The binder covers a largely helical surface of a Streptomyces NUDIX hydrolase, together with the adjoining loops and the edge of a strand. All structures are computed, and each change in binding reflects a prediction of the interface rather than a measurement.

Target sequence: MHEDTDYAAPGHRRIGGQLLIRNDAGHVLLVRPSYKPGWIMPGGGALPDEGALAAASREAHQETSLTIKVRRFLLVDRIPANPESGAVEGYNVVFDGGVLAADAISEITLPKARPGREPELLDFKFVHPDDLVAHCEPYHLRRVTAALAVLTNALAPQYLELGRPVTNLDEEHGRA

Starting binder, a 71-residue minibinder: DDDDDDDDIKIEKKTYDYKDKDGKKYKIKVVIQISKKKGKAIEFVFLADPSGNTLKLLAEEEFPLSKKELK

Here is the predicted structure of the unmutated complex.
């Protein structure tokens, strides 16, 4: 017997969008949020009725002050709920944001904090892929690394959970 | 301070040359992220091209730090 889902009142899931943005040297743009550990790709949660691509574009603009063209879809990463941190179950969709030229990079401006409040983003940085491990929490390191691999190796987009691939493509070799 | 997380993390890296059965060249990048605050380390093994661009994650293993490593 399966529990019925309620079509009119579905379970709550957060939908987020992020952009993989690089400089001419292939370094990855990361931002440092004030509200959680580690550096992450620019992006954030979708508003009601907003798609992940639109959310990625809107949040990246808010976080950098640049209008960044969203390109191909790279991956989806599901994050389970975490009662200890209060994290809500969600899906993060990563798109390619392309390569920023030096002139565009010089114009990056983080959003200002409201008076009397902490800024939401503390800093930004272009990080060499070899140094991602020093900046990212393990789940996010896996996500960024997979996004780069999809982009640089022309792979099919990936489905991840906590940054890990969960489909087992290697078992298909035994069918041949 | 906001930099406390950065001060906690220690990184160890090693890179090896690898050639597959067809003779195609790669690098194997082993990276260990160590956190004394969390009492654990995570080892990542990546496949990379000869220029060092990561192609995929081959393996990941988490292990607890010993009492000696925590000191």
């Amino acid at each position: 017997m399966h529990e019925d889902t309620d079509y009119a009142a579905p379970g709550h899931r957060r939908i987020g969008g992020q952009l993989l943005i690089r400089n001419d040297a292939g370094h990855v743009l990361l931002v440092r949020p004030s509200y959680k550990p580690g550096w992450i790709m620019p992006g954030g949660g979708a508003l009601p009725d907003e798609g992940a691509l639109a959310a990625a574009s809107r949040e990246a603009h808010q976080e950098t002050s640049l209008t960044i063209k969203v390109r191909r879809f790279l991956l989806v990463d599901r994050i389970p709920a975490n009662p200890e941190s209060g994290a809500v179950e969600g899906y993060n969709v990563v798109f390619d944001g392309g390569v920023l030229a030096a002139d565009a990079i010089s114009e990056i401006t983080l959003p200002k904090a409201r008076p009397g409040r902490e800024p939401e983003l503390l800093d930004f940085k272009f990080v060499h892929p070899d140094d991602l491990v020093a900046h990212c929490e393990p789940y996010h390191l896996r996500r960024v690394t997979a996004a780069l691999a999809v982009l640089t190796n022309a792979l099919a987009p990936q489905y991840l959970e906590l940054g890990r691939p969960v489909t087992n493509l290697d078992e298909e070799h035994g069918r041949a | 301070d906001d930099d406390d997380d950065d001060d906690d993390i220690k990184i160890e890296k090693k890179t090896y040359d690898y050639k597959d059965k067809d003779g195609k060249k790669y690098k194997i990048k082993v990276v260990i992220q160590i956190s004394k605050k969390k009492g654990k380390a995570i080892e990542f093994v990546f496949l990379a091209d000869p220029s060092g661009n990561t192609l995929k994650l081959l393996a990941e293993e988490e292990f607890p730090l010993s009492k000696k490593e925590l000191k």

The starting design cannot be placed on the target with confidence. The first variant combines D5E and D6L, in the binder's N-terminal loop, with E60R in strand 4, so none of the replaced residues has a defined partner. Predicted affinity decreases. The placement remains uncertain, leaving no contacts to explain the decline, and the starting design stays the current lead.

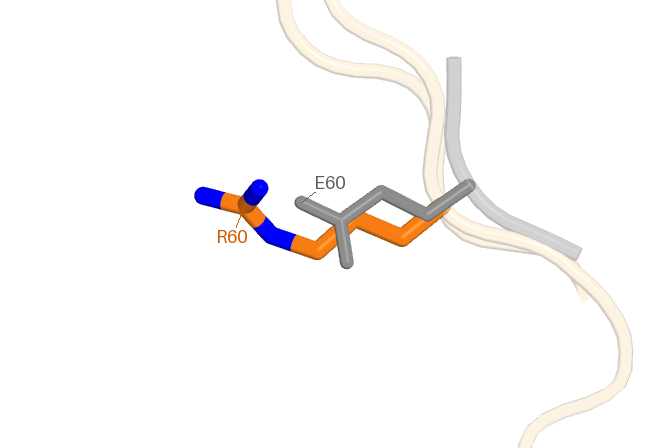
E60R, with the old binder overlaid on the new pose, the old side chain in gray and the new in orange; target residues, blue in close-ups, are too distant to appear. Throughout, dashed lines are the polar contacts of just the one model drawn; the discussion ignores those that don't recur across predictions.

D3Q, in the same loop, and L57I, in strand 4, also replace residues with no assignable contacts. This variant is expected to be a stronger binder and becomes the current lead. Ile57 packs against the target's Arg142 and Thr145, while Gln3 finds no stable partner. A branched side chain that favors strands may help seat the binder on this helix, although the two substitutions are not tested separately.

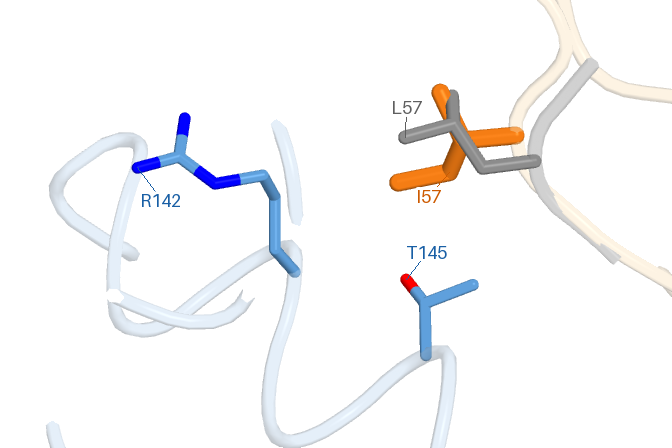
L57I beside target residues Arg142 and Thr145.

The next variant carries K13R, Q33R and T54N. In strand 1 of the binder, Lys13 hydrogen-bonds to the backbone of target Asp130 and forms a salt bridge with Asp131. Gln33, in strand 2, hydrogen-bonds to the backbone of target Val133, and the loop residue Thr54 rests on target Thr145. Predicted affinity increases sharply, and all three substitutions are carried forward. Arg13 keeps the lysine's contacts, and Asn54 only grazes the target. Arg33 packs on Val133, hydrogen-bonds to the Cys136 backbone and pairs with Glu137. This new charge pairing is a plausible source of the gain, but the variant cannot apportion credit.

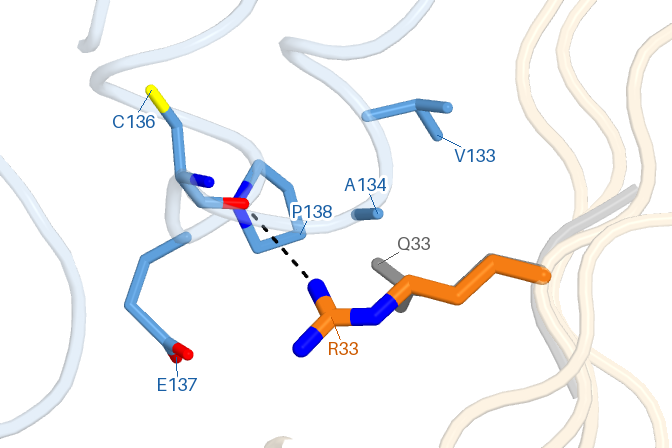
Q33R with target residues Val133, Ala134, Cys136, Glu137 and Pro138.

N53L replaces a binder loop residue that has no persistent contact with the target. The substitution is expected to enhance affinity and joins the current lead. Leu53 settles against the target's Gly26, His128 and Pro129, probably covering surface that suits a nonpolar side chain better than an amide. The pose also shifts. Binder Lys29 now packs on target Asp130, and Arg33 adds contact with Pro138 and a hydrogen bond to the Val133 backbone, while binder Phe44 and Phe46 leave Pro138 and Thr145, respectively.

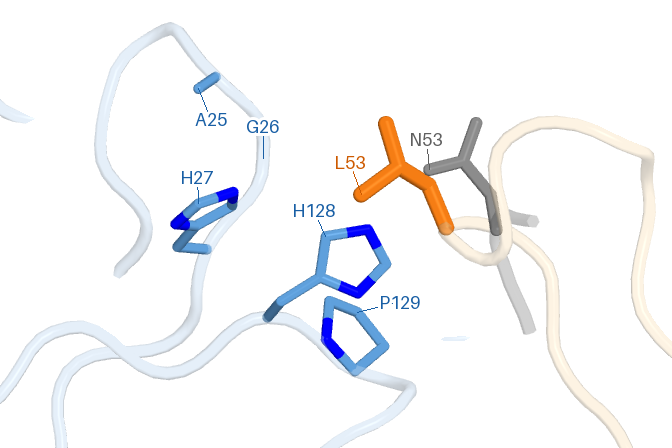
N53L near target Gly26, His128 and Pro129, with the old binder overlaid on the new pose.

D6E lengthens a binder side chain that forms a salt bridge with target Arg32, and E61K reverses a charge in strand 4 that has no regular partner. Predicted affinity is essentially unchanged, and neither is retained. Glu6 preserves the salt bridge and adds packing and a hydrogen bond with target Trp39, while Lys61 stays free. The added contacts bring no evident benefit, perhaps because the acidic N-terminal loop is flexible.

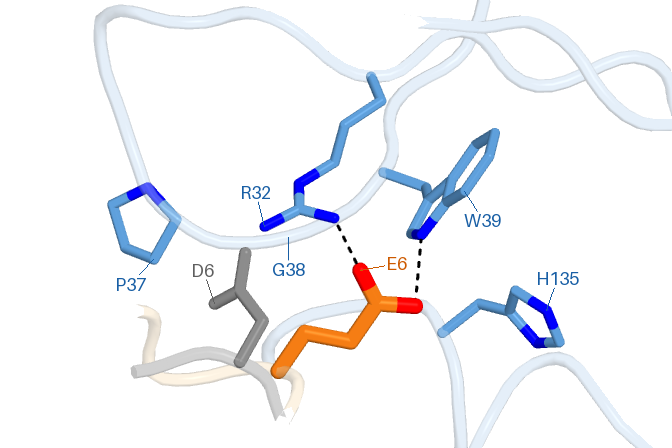
D6E with target residues including Arg32, Trp39 and His135.

In strand 2, V31M replaces a valine that packs against target Val133. The variant scores about level with the current lead in predicted affinity and is set aside. Met31 keeps that contact and extends to Asp130. Elsewhere, binder Leu55 meets target Pro129, but binder Ser51 loses its backbone hydrogen bond to His128. The position appears to accept a longer nonpolar side chain without profiting from it.

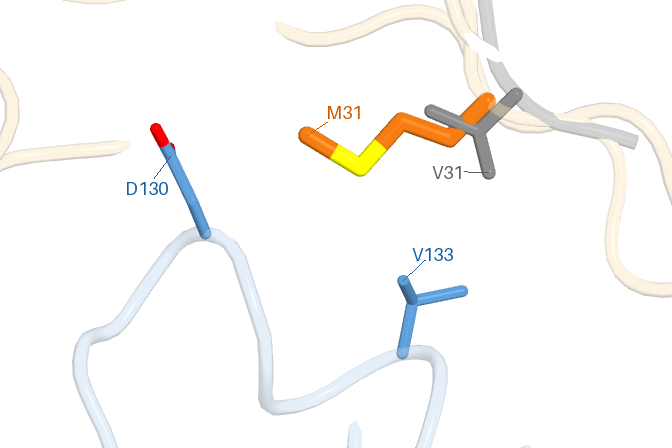
V31M beside target Asp130 and Val133.

F44M, K56N and I57E together alter strands 3 and 4. Binder Phe44 lies on target Val133 and Leu141, Lys56 brushes Thr145, and Ile57 packs against Arg142 and Thr145. Predicted affinity is much lower, and the current lead stands. The variant can no longer be positioned reliably. Losing an aromatic ring and putting a carboxylate at a packing position could both weaken the nonpolar interface, even with Arg142 nearby, but the individual effects are unresolved.

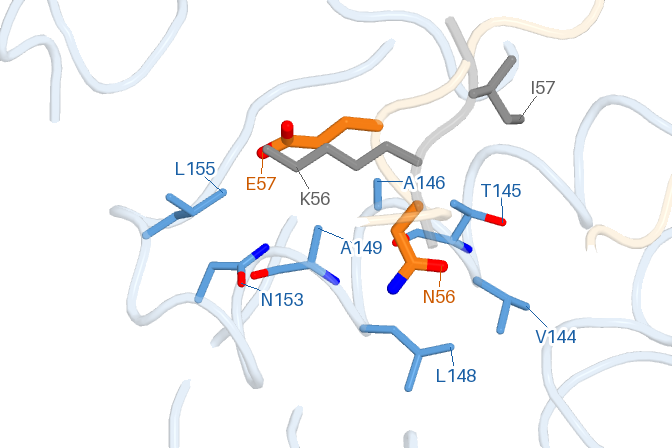
K56N and I57E near target Thr145, Leu148 and Ala149, with the variant overlaid on the earlier design's pose.

R33M changes the binder arginine that pairs with target Glu137, hydrogen-bonds to the backbones of Val133 and Cys136, and packs on Val133 and Pro138. This single substitution is expected to reduce affinity substantially and is discarded. Met33 retains only the packing on Val133. Other binder residues also lose their hold: Ile11 on Val133, Lys38 on Glu137 and Ile42 on Pro138. New contacts from Phe44 and Leu55 do not compensate. Methionine offers length but neither charge nor side-chain hydrogen-bond donors, which suggests that the guanidinium group anchors this part of the interface.

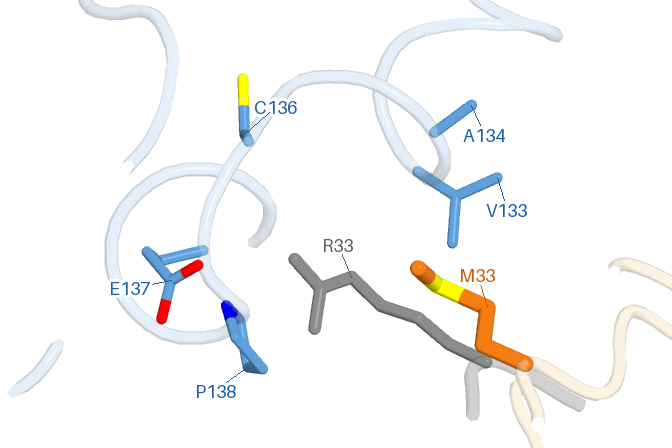
R33M with target residues Val133, Cys136, Glu137 and Pro138.

At the binder's N-terminus, D1S removes an acidic side chain that has no lasting target contact. Predicted affinity hardly moves, and the current lead is kept. Ser1 is equally unengaged, consistent with a position outside the interface.

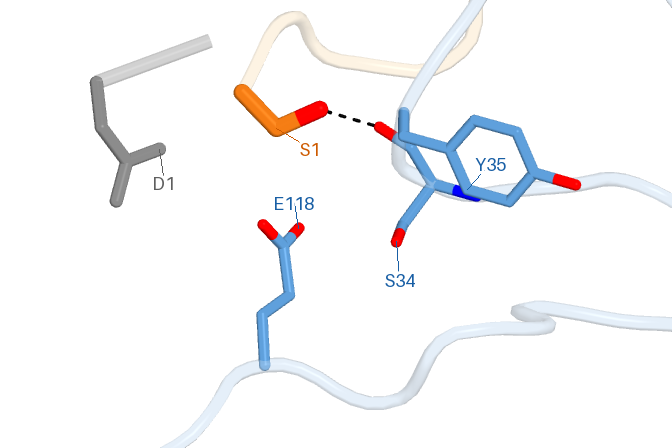
D1S near target Ser34, Tyr35 and Glu118, with the old binder overlaid on the new pose.

I11V shortens a strand 1 residue that packs on target Val133 and Ala134, and L53K replaces the leucine lying against Gly26, His128 and Pro129. The result is expected to be a weaker binder and is not adopted. Val11 keeps both partners, whereas Lys53 leaves the leucine's site and only skims target Thr152. The pose shifts, separating binder Lys29 from Asp130 and Arg33 from Cys136 and Pro138, although Phe44 regains Pro138. Position 53 is the likelier cause, since neither lysine nor the original asparagine engages the surface that leucine covers.

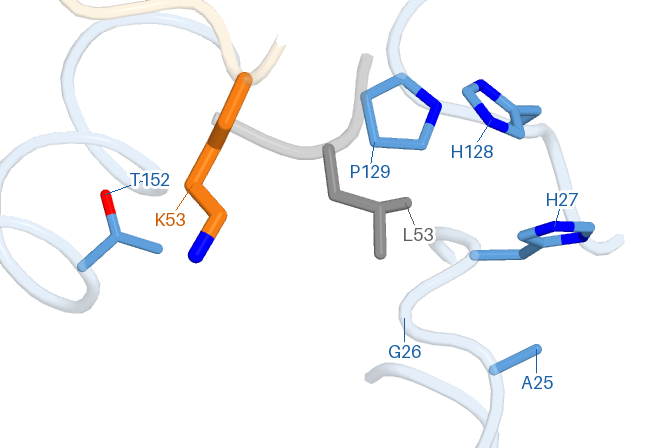
L53K with target residues including Gly26, His128, Pro129 and Thr152.

Another variant combines R13W, N54I and I57V. In the current lead, Arg13 engages target Asp130 and Asp131, Asn54 hydrogen-bonds to Asn153, and Ile57 rests on Arg142 and Thr145. Predicted affinity decreases steeply, so none is carried forward. Trp13 has no stable contact, Ile54 trades the hydrogen bond for packing on Thr145, and Val57 only just reaches Arg142. The pose moves, and binder Lys29, Arg33 and Ser51 each lose contact with a partner. The missing positive charge beside the aspartates and the reduced packing at position 57 may both contribute.

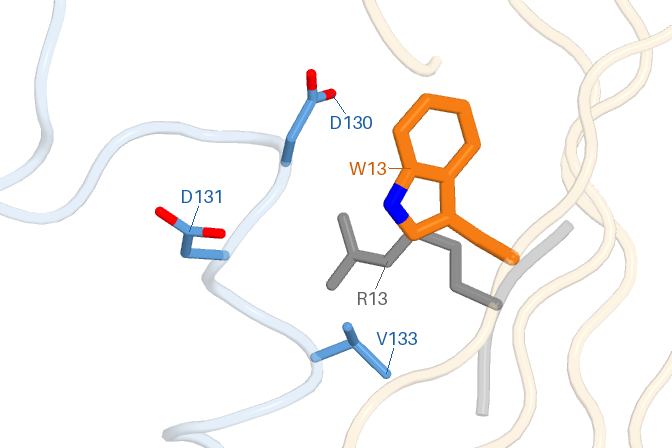
R13W beside target Asp130, Asp131 and Val133.

I11A, R33A and E60I affect three binder strands. Ile11 covers target Val133 and Ala134, Arg33 holds the stretch from Val133 to Pro138, and Glu60 packs on Arg142 and forms salt bridges with it and Arg164. The variant scores far below the current lead in predicted affinity and is dropped. No dependable pose remains. Given the R33M result, losing Arg33 may account for much of the decline, with the smaller Ala11 and uncharged Ile60 possibly adding to it.

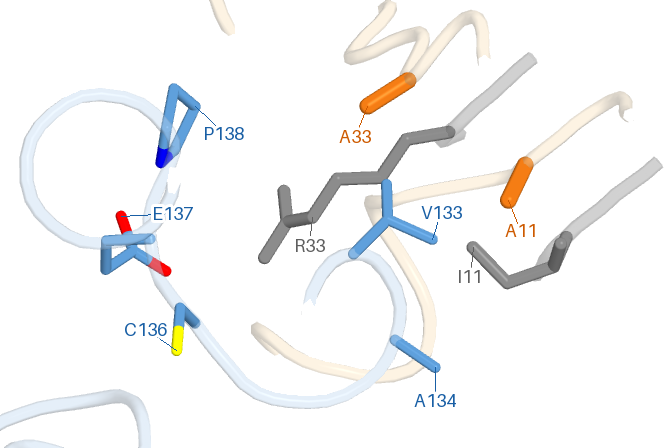
R33A and I11A with target residues including Val133, Ala134 and Glu137.

R13K restores the original residue where binder Arg13 contacts the target's Asp130 backbone and Asp131 side chain. Predicted affinity is similar, and the current lead keeps its arginine. Lys13 makes the same hydrogen bond and salt bridge, so either basic residue appears adequate. This suggests that the earlier large gain came mainly from Q33R, T54N or both.

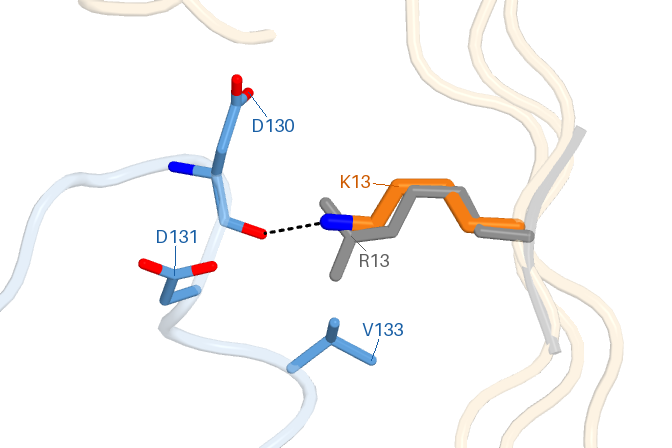
R13K beside target Asp130, Asp131 and Val133.

D1S is next paired with F44Y, changing the unengaged terminus and the binder ring that lies on target Val133 and Leu141. No appreciable change in affinity is expected, and the pair is not retained. Ser1 remains free and Tyr44 packs on the same residues, suggesting that the site accommodates an added hydroxyl group.

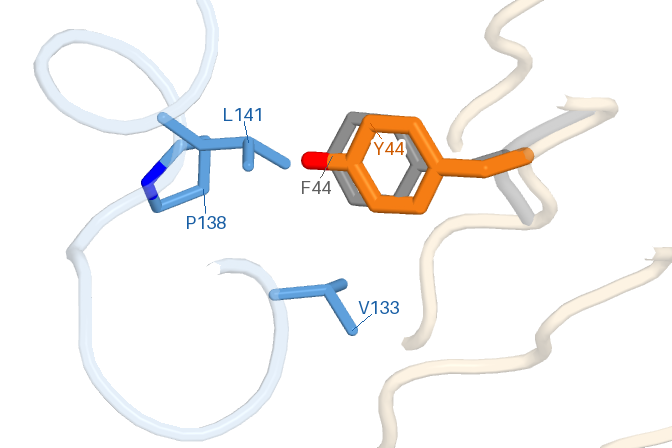
F44Y with target residues Val133, Pro138 and Leu141.

D6E, I11V and F44Y are then combined. Binder Asp6 pairs with target Arg32, Ile11 touches Val133 and Ala134, and Phe44 covers Val133 and Leu141. Predicted affinity stays about the same, leaving the current lead in place. Glu6 has no consistent partner here, Val11 touches only Ala134, and Tyr44 preserves the ring's packing. The Arg32 salt bridge thus seems dispensable, and the apparent tolerance of Val11 supports L53K as the main liability in their earlier pairing.

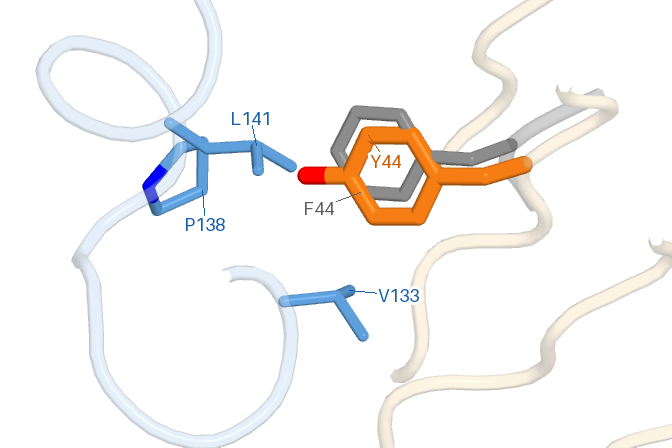
F44Y in the three-substitution variant, with target Val133, Pro138 and Leu141.

The best design overall carries D3Q, K13R, Q33R, N53L, T54N and L57I. Its predicted affinity is far higher than that of the starting design, and its interface is modelled with confidence.

Final binder sequence: DDQDDDDDIKIERKTYDYKDKDGKKYKIKVVIRISKKKGKAIEFVFLADPSGLNLKILAEEEFPLSKKELK

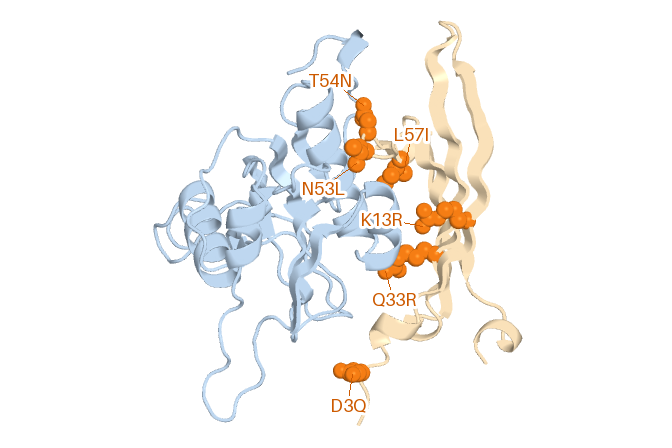
The final complex, with the target in pale blue, the binder in pale orange and side chains that differ from the start as orange spheres.

The predictions favor a binder that lays nonpolar strand residues over target Val133, Ala134, Pro138 and Leu141 and matches the surrounding charges. The clearest preferences are arginine at binder position 33, for target Glu137 and the neighboring backbone, and leucine at 53, for Gly26, His128 and Pro129. Phenylalanine or tyrosine suits position 44, valine or methionine suits 31, and isoleucine or valine suits 11. Arginine or lysine at 13 complements target Asp131, while binder Lys29 and Lys38 pair with Asp130 and Glu137.

Evidence from combined substitutions also favors keeping Ile57 against target Arg142 and Thr145, Glu60 opposite Arg142 and Arg164, and Asn54 beside Asn153. The predictions argue against uncharged residues at 33 and, less directly, against polar residues at 53, tryptophan at 13, and a smaller or acidic side chain at 57. Added contacts from the binder's N-terminal loop bring no predicted advantage.